# A three-helix minibinder against a DUF3168 protein, mutation by mutation

The target is a DUF3168 domain-containing protein from Bacillales: MIIQNKLASWNLQKAIYNRLSTDAALNEVIKGVFDNPNKDTPFPYVSIGEDTSTPFETKVTFGENITTVIHAWSRAEDGRREAKEILSLVMQALTKEPLEVEGFKPLQLSFLQSQVITDIDGVTQHGILRIRIYINN

The starting design is a minibinder of 89 residues: GLSEADATALQGYLFGRYILRAGGRLPESERQFRRAERQIRRVRSLIRRYRADPEGSGDVLISLEQVDRLERAVDEFAERLRAARAARR

Computed backbone of the complex, before any changes:
């Protein structure tokens, strides 16, 4: 059987979702991890945003440099603090042990950037965490 | 173009725009109205700067069509905000 080069984005998102939705410390603070939030989604919550992938290849293997964004939302009175706490818990959940990505070998997960913005409604606090994962086939 | 932080913020506003349209919470106080108006101005400024030099905004992949949709959502929310503020006075 010949194994062709494959792209990790979907399997990585599943792994991130599984890790975040099962982490005890994070889930004591959030109502859940929701892929398709709407007006009825309970606050605070986390969702996994879009990713981008660029090649990371050696002479021997095919790999990817994937950037992923994770979002948190809070409507607490101290919502900036709550959003910051959630982002920290997300980072801890993602780094407590290596991610298991079916069919791929994650090499490194690193922090790129985080910030908390006030959403356009002036009351919702929106945490943004951007991470990078290098991953091989 | 936008700085990395501002480009990331614009991407965040794009991701969250459906919450605004579907039922973003309207302010309940004068302070909250002022804060919402300030955020609207900030997002409009980000949109203007992004349109002026999209290639200068790093590796953030944002289409101009997405920016157009965000601007429409912002304008719709601004109108709801004005109406709500007028009704409370």
């Amino acid at each position: 059987m010949i194994i062709q080069n494959k792209l990790a984005s979907w399997n990585l998102q599943k792994a991130i979702y599984n890790r975040l939705s099962t982490d005890a410390a994070l889930n004591e603070v959030i109502k859940g991890v929701f892929d398709n939030p709407n007006k009825d989604t309970p606050f605070p919550y986390v969702s996994i945003g879009e990713d981008t992938s660029t090649p990371f290849e050696t002479k021997v293997t095919f790999g990817e440099n994937i950037t992923t964004v994770i979002h948190a939302w809070s409507r607490a009175e101290d919502g900036r603090r709550e959003a910051k706490e959630i982002l920290s818990l997300v980072m801890q959940a993602l780094t407590k042990e290596p991610l298991e990505v079916e069919g791929f070998k994650p090499l490194q997960l690193s922090f790129l950037q985080s910030q908390v913005i006030t959403d356009i409604d002036g009351v919702t606090q929106h945490g943004i965490l951007r991470i990078r994962i290098y991953i091989n086939n | 173009g936008l700085s990395e932080a501002d480009a990331t913020a614009l991407q965040g506003y794009l991701f969250g725009r459906y919450i605004l349209r579907a039922g973003g919470r309207l302010p309940e106080s004068e302070r909250q109205f002022r804060r919402a108006e300030r955020q609207i101005r900030r997002v409009r400024s980000l949109i203007r700067r992004y349109r002026a030099d999209p290639e200068g905004s790093g590796d953030v992949l944002i289409s101009l069509e997405q920016v157009d949709r965000l601007e429409r959502a912002v304008d719709e929310f601004a109108e709801r905000l004005r109406a709500a503020r007028a009704a409370r006075r």

The site is a face of target strands, carrying H71, W73, Q113, I117 and I128, and the loops around it. One target loop displays the hydrophobic I120 between the acidic D119 and D121. The binder's first helix lies across the strands, and all three of its helices reach I120.

Every structure here is a computed model of the complex, and every outcome is a prediction from such models, not a measurement. Each mutant is made from, and compared with, the working design, meaning the best one so far.

## L20A and F77Y

Together, L20A and F77Y leave predicted binding about the same. Binder L20, in the first helix, and F77, in the third, both rest against target I120 and D121. Alanine loses that contact, while tyrosine keeps a ring there, and binder R35 gains a hydrogen bond to the backbone of target G122. Gains may be offsetting losses. The starting design stays.

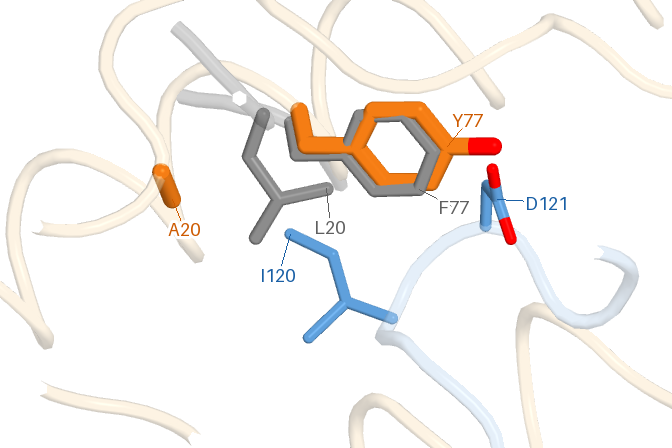
L20A and F77Y, with old side chains in gray, new ones in orange and target I120 and D121 in blue. In every panel, a dashed line is a polar contact in that particular model; some don't hold up in repeat predictions, and the text doesn't count them.

## G12T and A22W

With G12T and A22W, predicted binding is far weaker, and both are discarded. Binder G12, in the first helix, grazes target H71, H126 and I128, while A22, in the following loop, grazes target K39. The mutant cannot be placed reliably on the target. Threonine may crowd a spot where the helix runs close to the strands, but the bulky tryptophan could also be responsible.

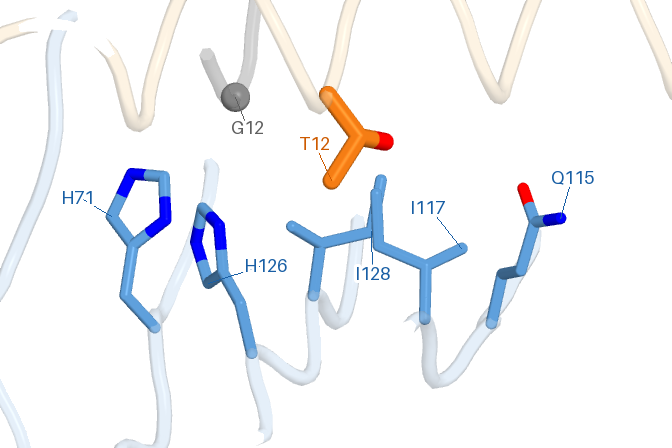
G12T among target H71, I117, H126 and I128.

## I19V

I19V makes no appreciable difference to predicted binding. In the first helix, binder I19 leans on target W73, and valine, one carbon smaller, has no lasting contact with the target. That contact therefore seems dispensable. The working design keeps isoleucine.

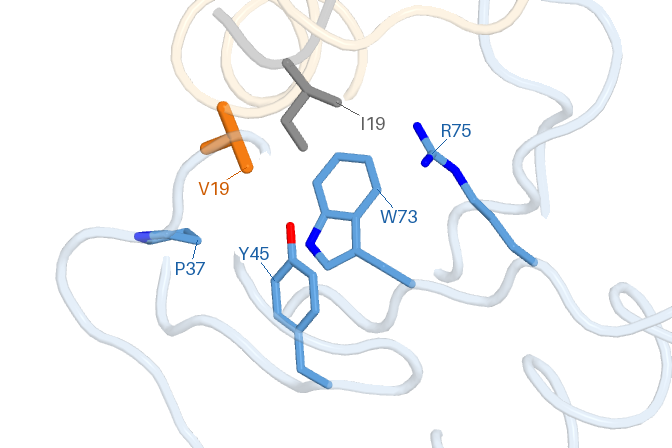
I19V near target P37, Y45, W73 and R75.

## G23Y

The predicted effect of G23Y is neutral, so it is not adopted. This binder loop glycine only brushes target R75. Tyrosine lies against target N38 and K39 and hydrogen-bonds to the K39 backbone, while its own backbone bonds to R75. Binder R35 also bonds to target G122. Why these additions bring no benefit is unclear.

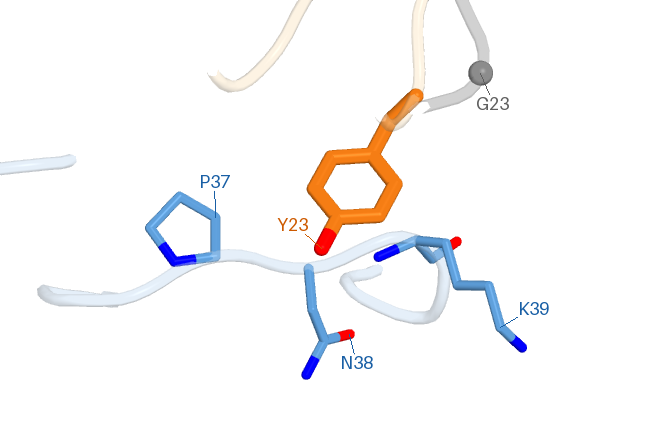
G23Y beside target P37, N38 and K39.

## A36S

A36S is predicted to boost binding and enters the working design. Binder A36, in the second helix, scarcely reaches target I120, D121 and G122. Serine hydrogen-bonds to the I120 backbone and sits against D121. In addition, binder I19 meets target P37, and binder R35 bonds to the backbone of target G122. A small hydroxyl probably suits this spot because it can pair with the loop's backbone while adding little bulk.

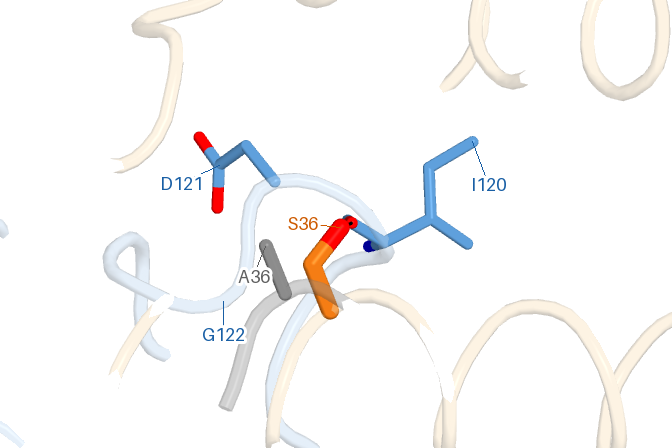
A36S next to target I120, D121 and G122.

## Y13R

The Y13R mutant is more likely to bind, by the model, and is carried forward. Binder Y13, in the first helix, touches target I117, D119 and I120 and hydrogen-bonds to the T118 backbone. Arginine retains only the I117 contact and the hydrogen bond. Its positive charge may suit the acidic loop nearby, but the direct contacts do not explain the gain.

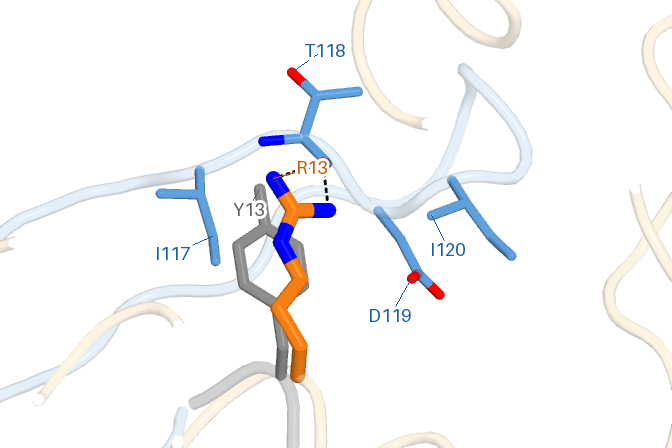
Y13R with target I117, T118, D119 and I120.

## Q39R

Q39R has a strongly negative predicted effect, so glutamine stays. From the second helix, binder Q39 lies along target T118, D119 and I120. Arginine loses the D119 contact, and binder R13 forms a salt bridge with that aspartate. Two long, positive side chains may be too much for this short stretch of the target.

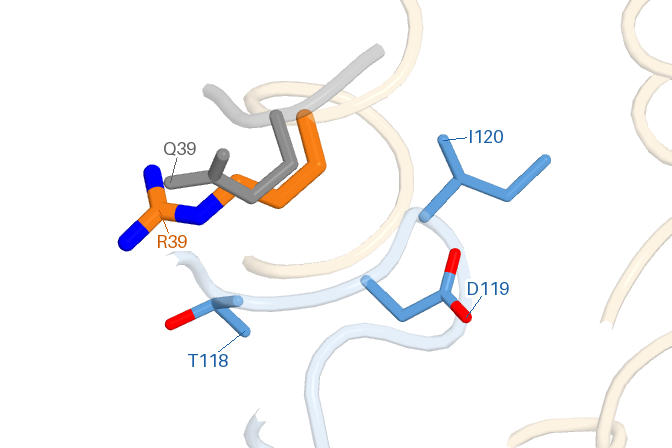
Q39R alongside target T118, D119 and I120.

## F77L

Predicted binding is weaker with F77L, which is dropped. The ring of binder F77 spans target I120 and D121, whereas leucine reaches only I120, and binder S36 loses its D121 contact too. Since leucine is also hydrophobic, the ring's size and shape appear to matter.

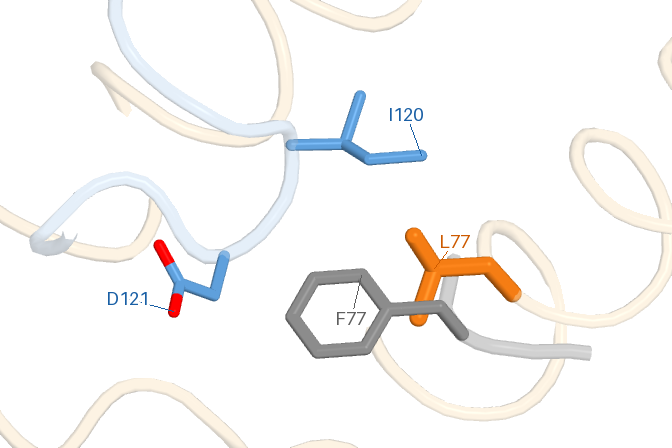
F77L facing target I120 and D121.

## F15M and Q32F

Combining F15M with Q32F is predicted to diminish binding sharply, and neither is kept. Binder F15, in the first helix, covers target S47, G49, H71 and W73, and methionine retains only H71 and W73. In the second helix, binder Q32 rests on target V123, but phenylalanine merely skims D121. The whole binder shifts, and its S36 no longer presses on target D121. Either mutation could cause the displacement.

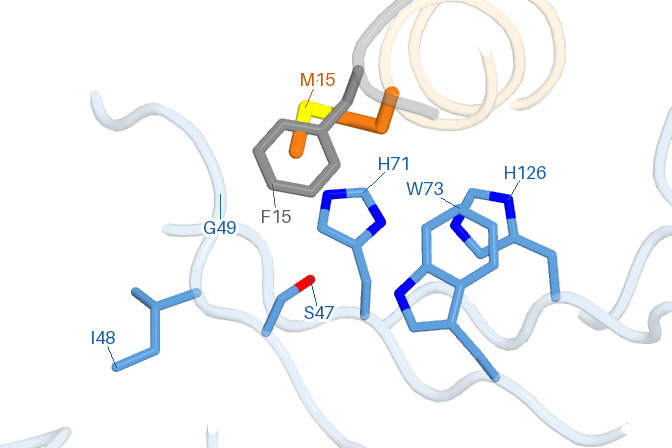
F15M near target S47, G49, H71 and W73.

## I19L and Q39E

I19L with Q39E gives stronger predicted binding, and both join the working design. Binder I19 has no persistent contact at this stage, whereas leucine, which branches farther from the backbone, reaches target W73. Binder E39 keeps glutamine's contacts with target T118, D119 and I120. The tryptophan contact is the visible change, but it seemed dispensable in I19V, and the pairing leaves the credit undecided.

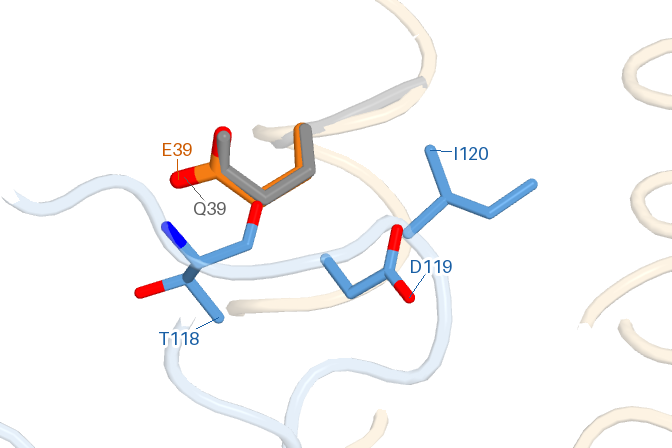
Q39E beside target T118, D119 and I120.

## L19A

L19A leaves the design about as likely to bind, by the model. Alanine gives up leucine's contact with target W73, while binder Y18 picks up target P37. Either that compensates or, as I19V suggests, position 19 contributes little through W73. Leucine remains in the working design.

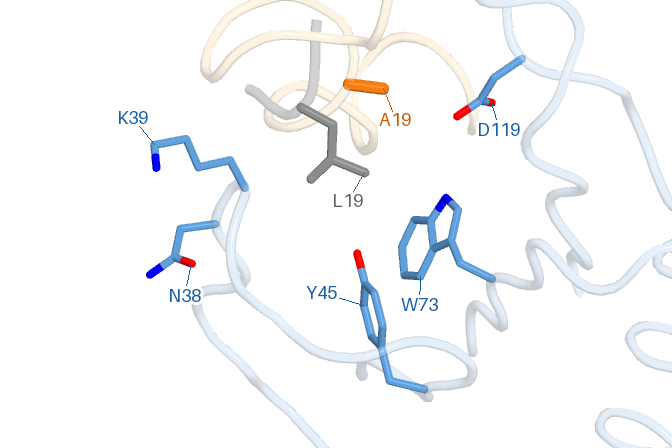
L19A with target N38, K39, Y45, W73 and D119.

## T8E and E39F

The mutant carrying T8E and E39F is far less likely to bind, by the model, and is set aside. Beforehand, binder T8 in the first helix touches target Q113, and binder E39 touches target T118, D119 and I120. Afterward there is no trustworthy arrangement to inspect. A longer, charged residue against the strands or a ring against the acidic loop could each be disruptive.

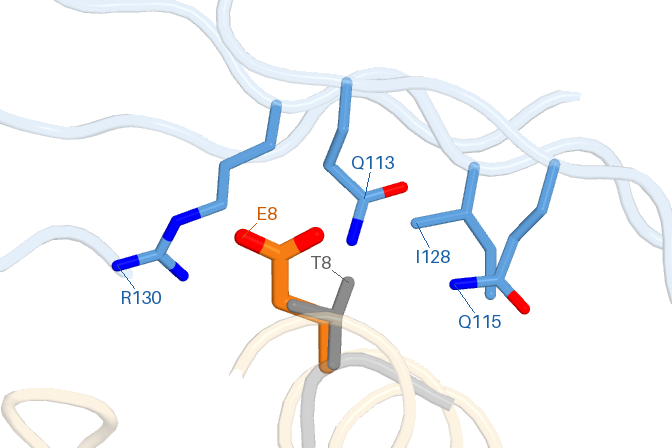
T8E, laid onto the earlier design's pose, near target Q113, Q115, I128 and R130.

## R13Y and F15T

The predicted effect of R13Y with F15T is positive, and this becomes the working design. The restored tyrosine contacts target I117 and I120 but lacks arginine's hydrogen bond to T118. Threonine keeps phenylalanine's contacts with target H71 and W73 and releases S47. Binder T8 gains target I128 and R130, binder Y18 gains target P37, and binder E39 loses target I120.

A smaller residue at 15 may let the helix settle more closely, although F15T is not tested alone. Because Y13R helped earlier, the preference at 13 may depend on its neighbors.

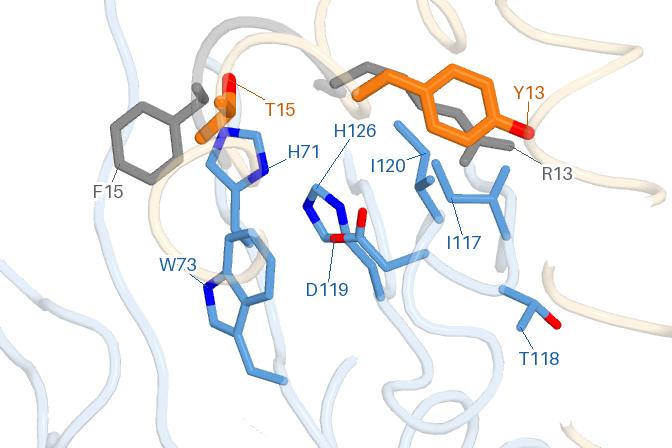
R13Y and F15T with target H71, W73, I117 and I120.

## R25E and R42Y

R25E and R42Y make predicted binding much weaker and are rejected. Binder R25, in a loop, lies against target V123 and the like-charged R75, and glutamate replaces those contacts with a salt bridge to R75. In the second helix, binder R42 grazes target I117, while tyrosine finds no steady partner.

The binder shifts. Despite some new contacts, its E4 and T8 lose target R130, and its T15 loses target W73. These losses may outweigh the attractive charge pair.

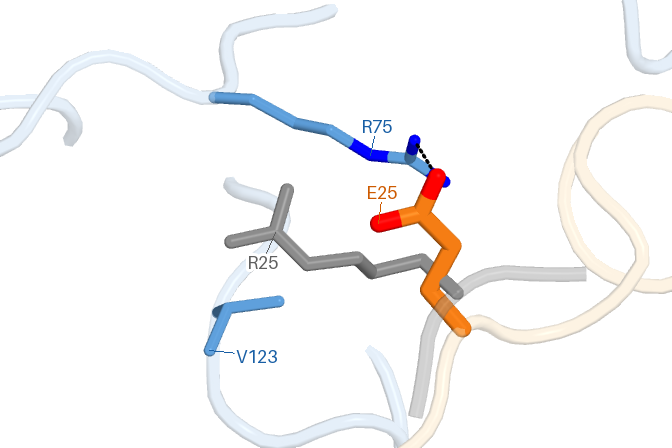
R25E near target R75 and V123.

## F77G

F77G is predicted to diminish binding, so phenylalanine stays. Glycine hardly reaches target I120 and loses D121. Binder L20 and V43 also lose contacts with that loop, although binder L19 and E39 gain some. Alongside the results with leucine and tyrosine, this suggests that an aromatic ring helps enclose the loop.

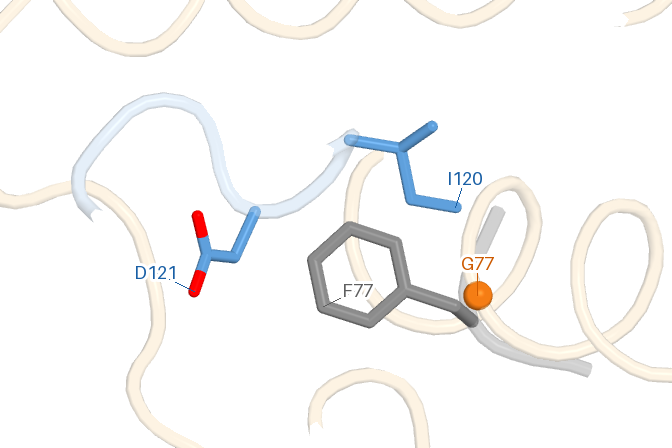
F77G opposite target I120 and D121.

## G12Y and L19H

Predicted binding is far weaker after G12Y and L19H, and neither is retained. Where glycine only skimmed the strands, tyrosine presses on target I128 and hydrogen-bonds to R130. Histidine keeps target W73, trades T124 for F43 and bonds to Y45. However, binder E4, A5 and T8 lose their respective contacts with target R130, Q115 and Q113. Bulk at 12 may pry the helix away, which would fit G12T too, though neither is tested alone.

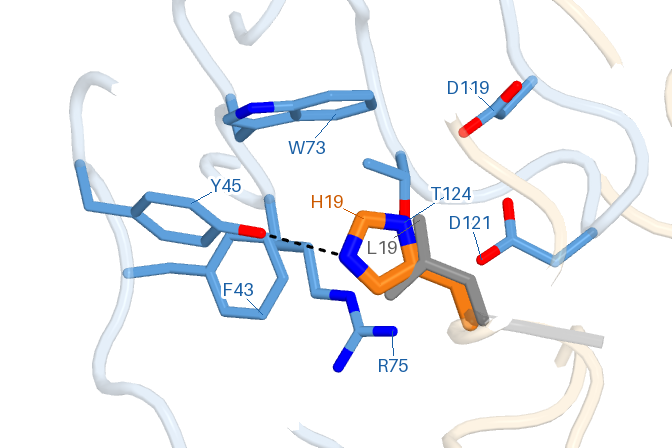
L19H among target F43, Y45, W73 and T124.

## P27I and V43L

P27I plus V43L has a negative predicted effect, leaving the working design unchanged. Binder P27, in a loop, lightly touches target D121 and V123, and isoleucine settles on D121. In the second helix, leucine keeps valine's contact with target I120. Binder L26 gains target R75 and V123, while binder L19, L20 and R25 lose contacts. This reshuffling points to no single cause.

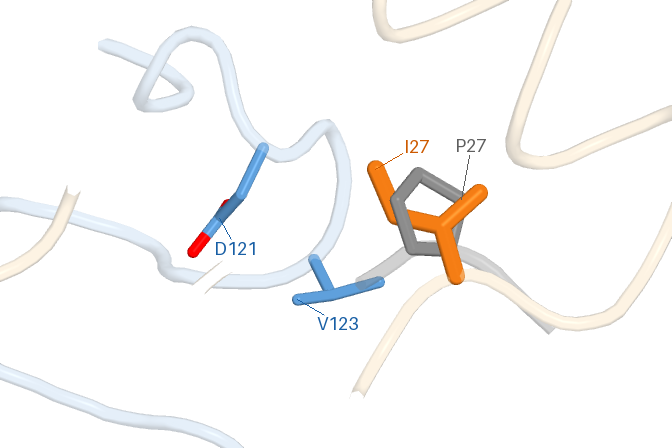
P27I beside target D121 and V123.

## G16Q and Y18R

G16Q and Y18R, both in the first helix, are predicted to diminish binding greatly and are discarded. Glycine barely meets target W73 and D119, whereas glutamine contacts both and hydrogen-bonds to D119, H126 and the I120 backbone. Binder Y18 rests on target P37 and N38 and bonds to Y45, all of which arginine loses. Binder L19, L20 and I40 lose contacts too. Crowding at 16, the missing ring at 18, or both may outweigh the new bonds.

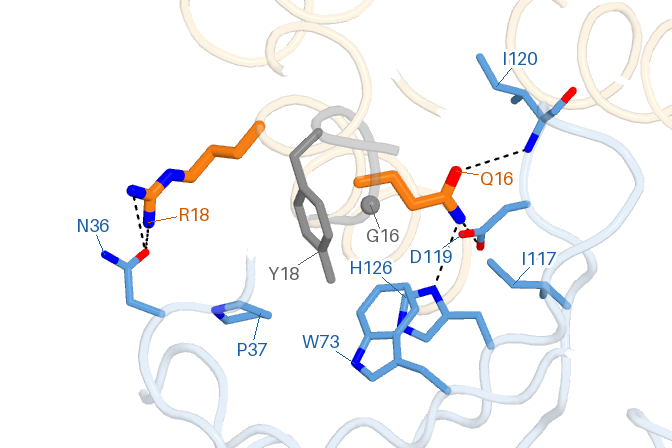
G16Q and Y18R with target P37, W73, D119, I120 and H126.

## E39Q

Predicted binding is essentially unchanged by E39Q, so glutamate stays. Both side chains lie against target T118 and D119. Elsewhere, binder Y13 gains target D119 and binder I40 loses target I120. A negative charge at 39 appears unnecessary.

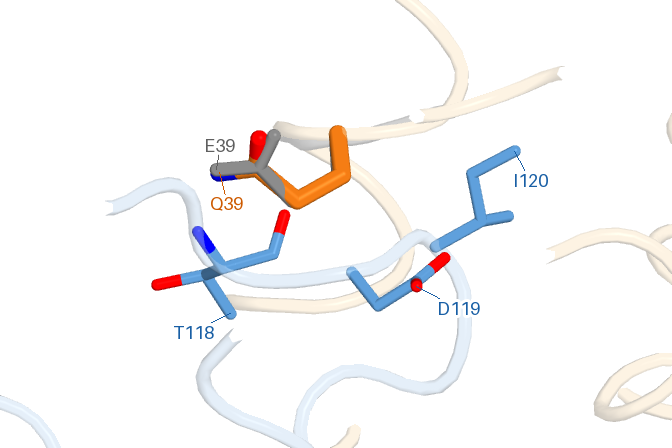
E39Q next to target T118, D119 and I120.

## The final design

The best design overall carries F15T, I19L, A36S and Q39E: GLSEADATALQGYLTGRYLLRAGGRLPESERQFRRSEREIRRVRSLIRRYRADPEGSGDVLISLEQVDRLERAVDEFAERLRAARAARR

Its predicted binding is far stronger than that of the starting design, and its interface is modeled with confidence.

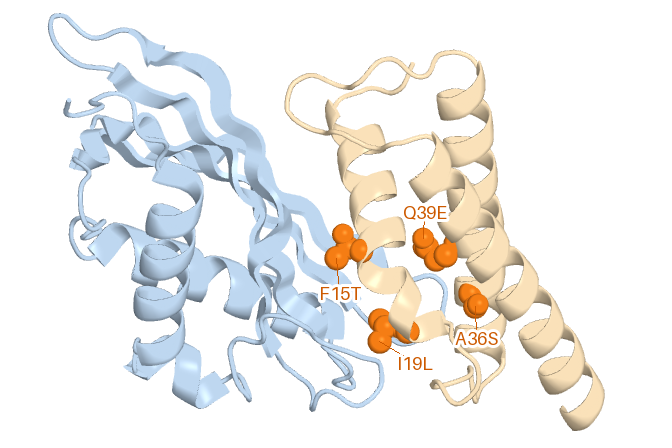
The final complex, with the target pale blue, the binder pale orange and side chains that differ from the start as orange spheres.

## What this target wants from a binder

The predictions favor enclosing target I120 with hydrophobic side chains, here binder Y13, L20, I40, V43 and F77, preferably with an aromatic ring at 77. Arginine can also serve at 13. They favor a small hydroxyl at binder 36, bonding to the loop's backbone, and glutamine or glutamate over arginine at 39.

Along the first helix, the best model has binder E4, A5 and T8 holding target R130, Q115 and Q113, binder T15 against target H71 and W73, and binder Y18 reaching target P37 and Y45. Binder position 19 accepts aliphatic residues of several sizes.

On the less certain evidence of paired mutations, the predictions favor keeping glycine at binder 12 and 16 and tyrosine at 18. They also argue against adding hydrogen bonds or salt bridges at the cost of shifting the binder or loosening its first helix.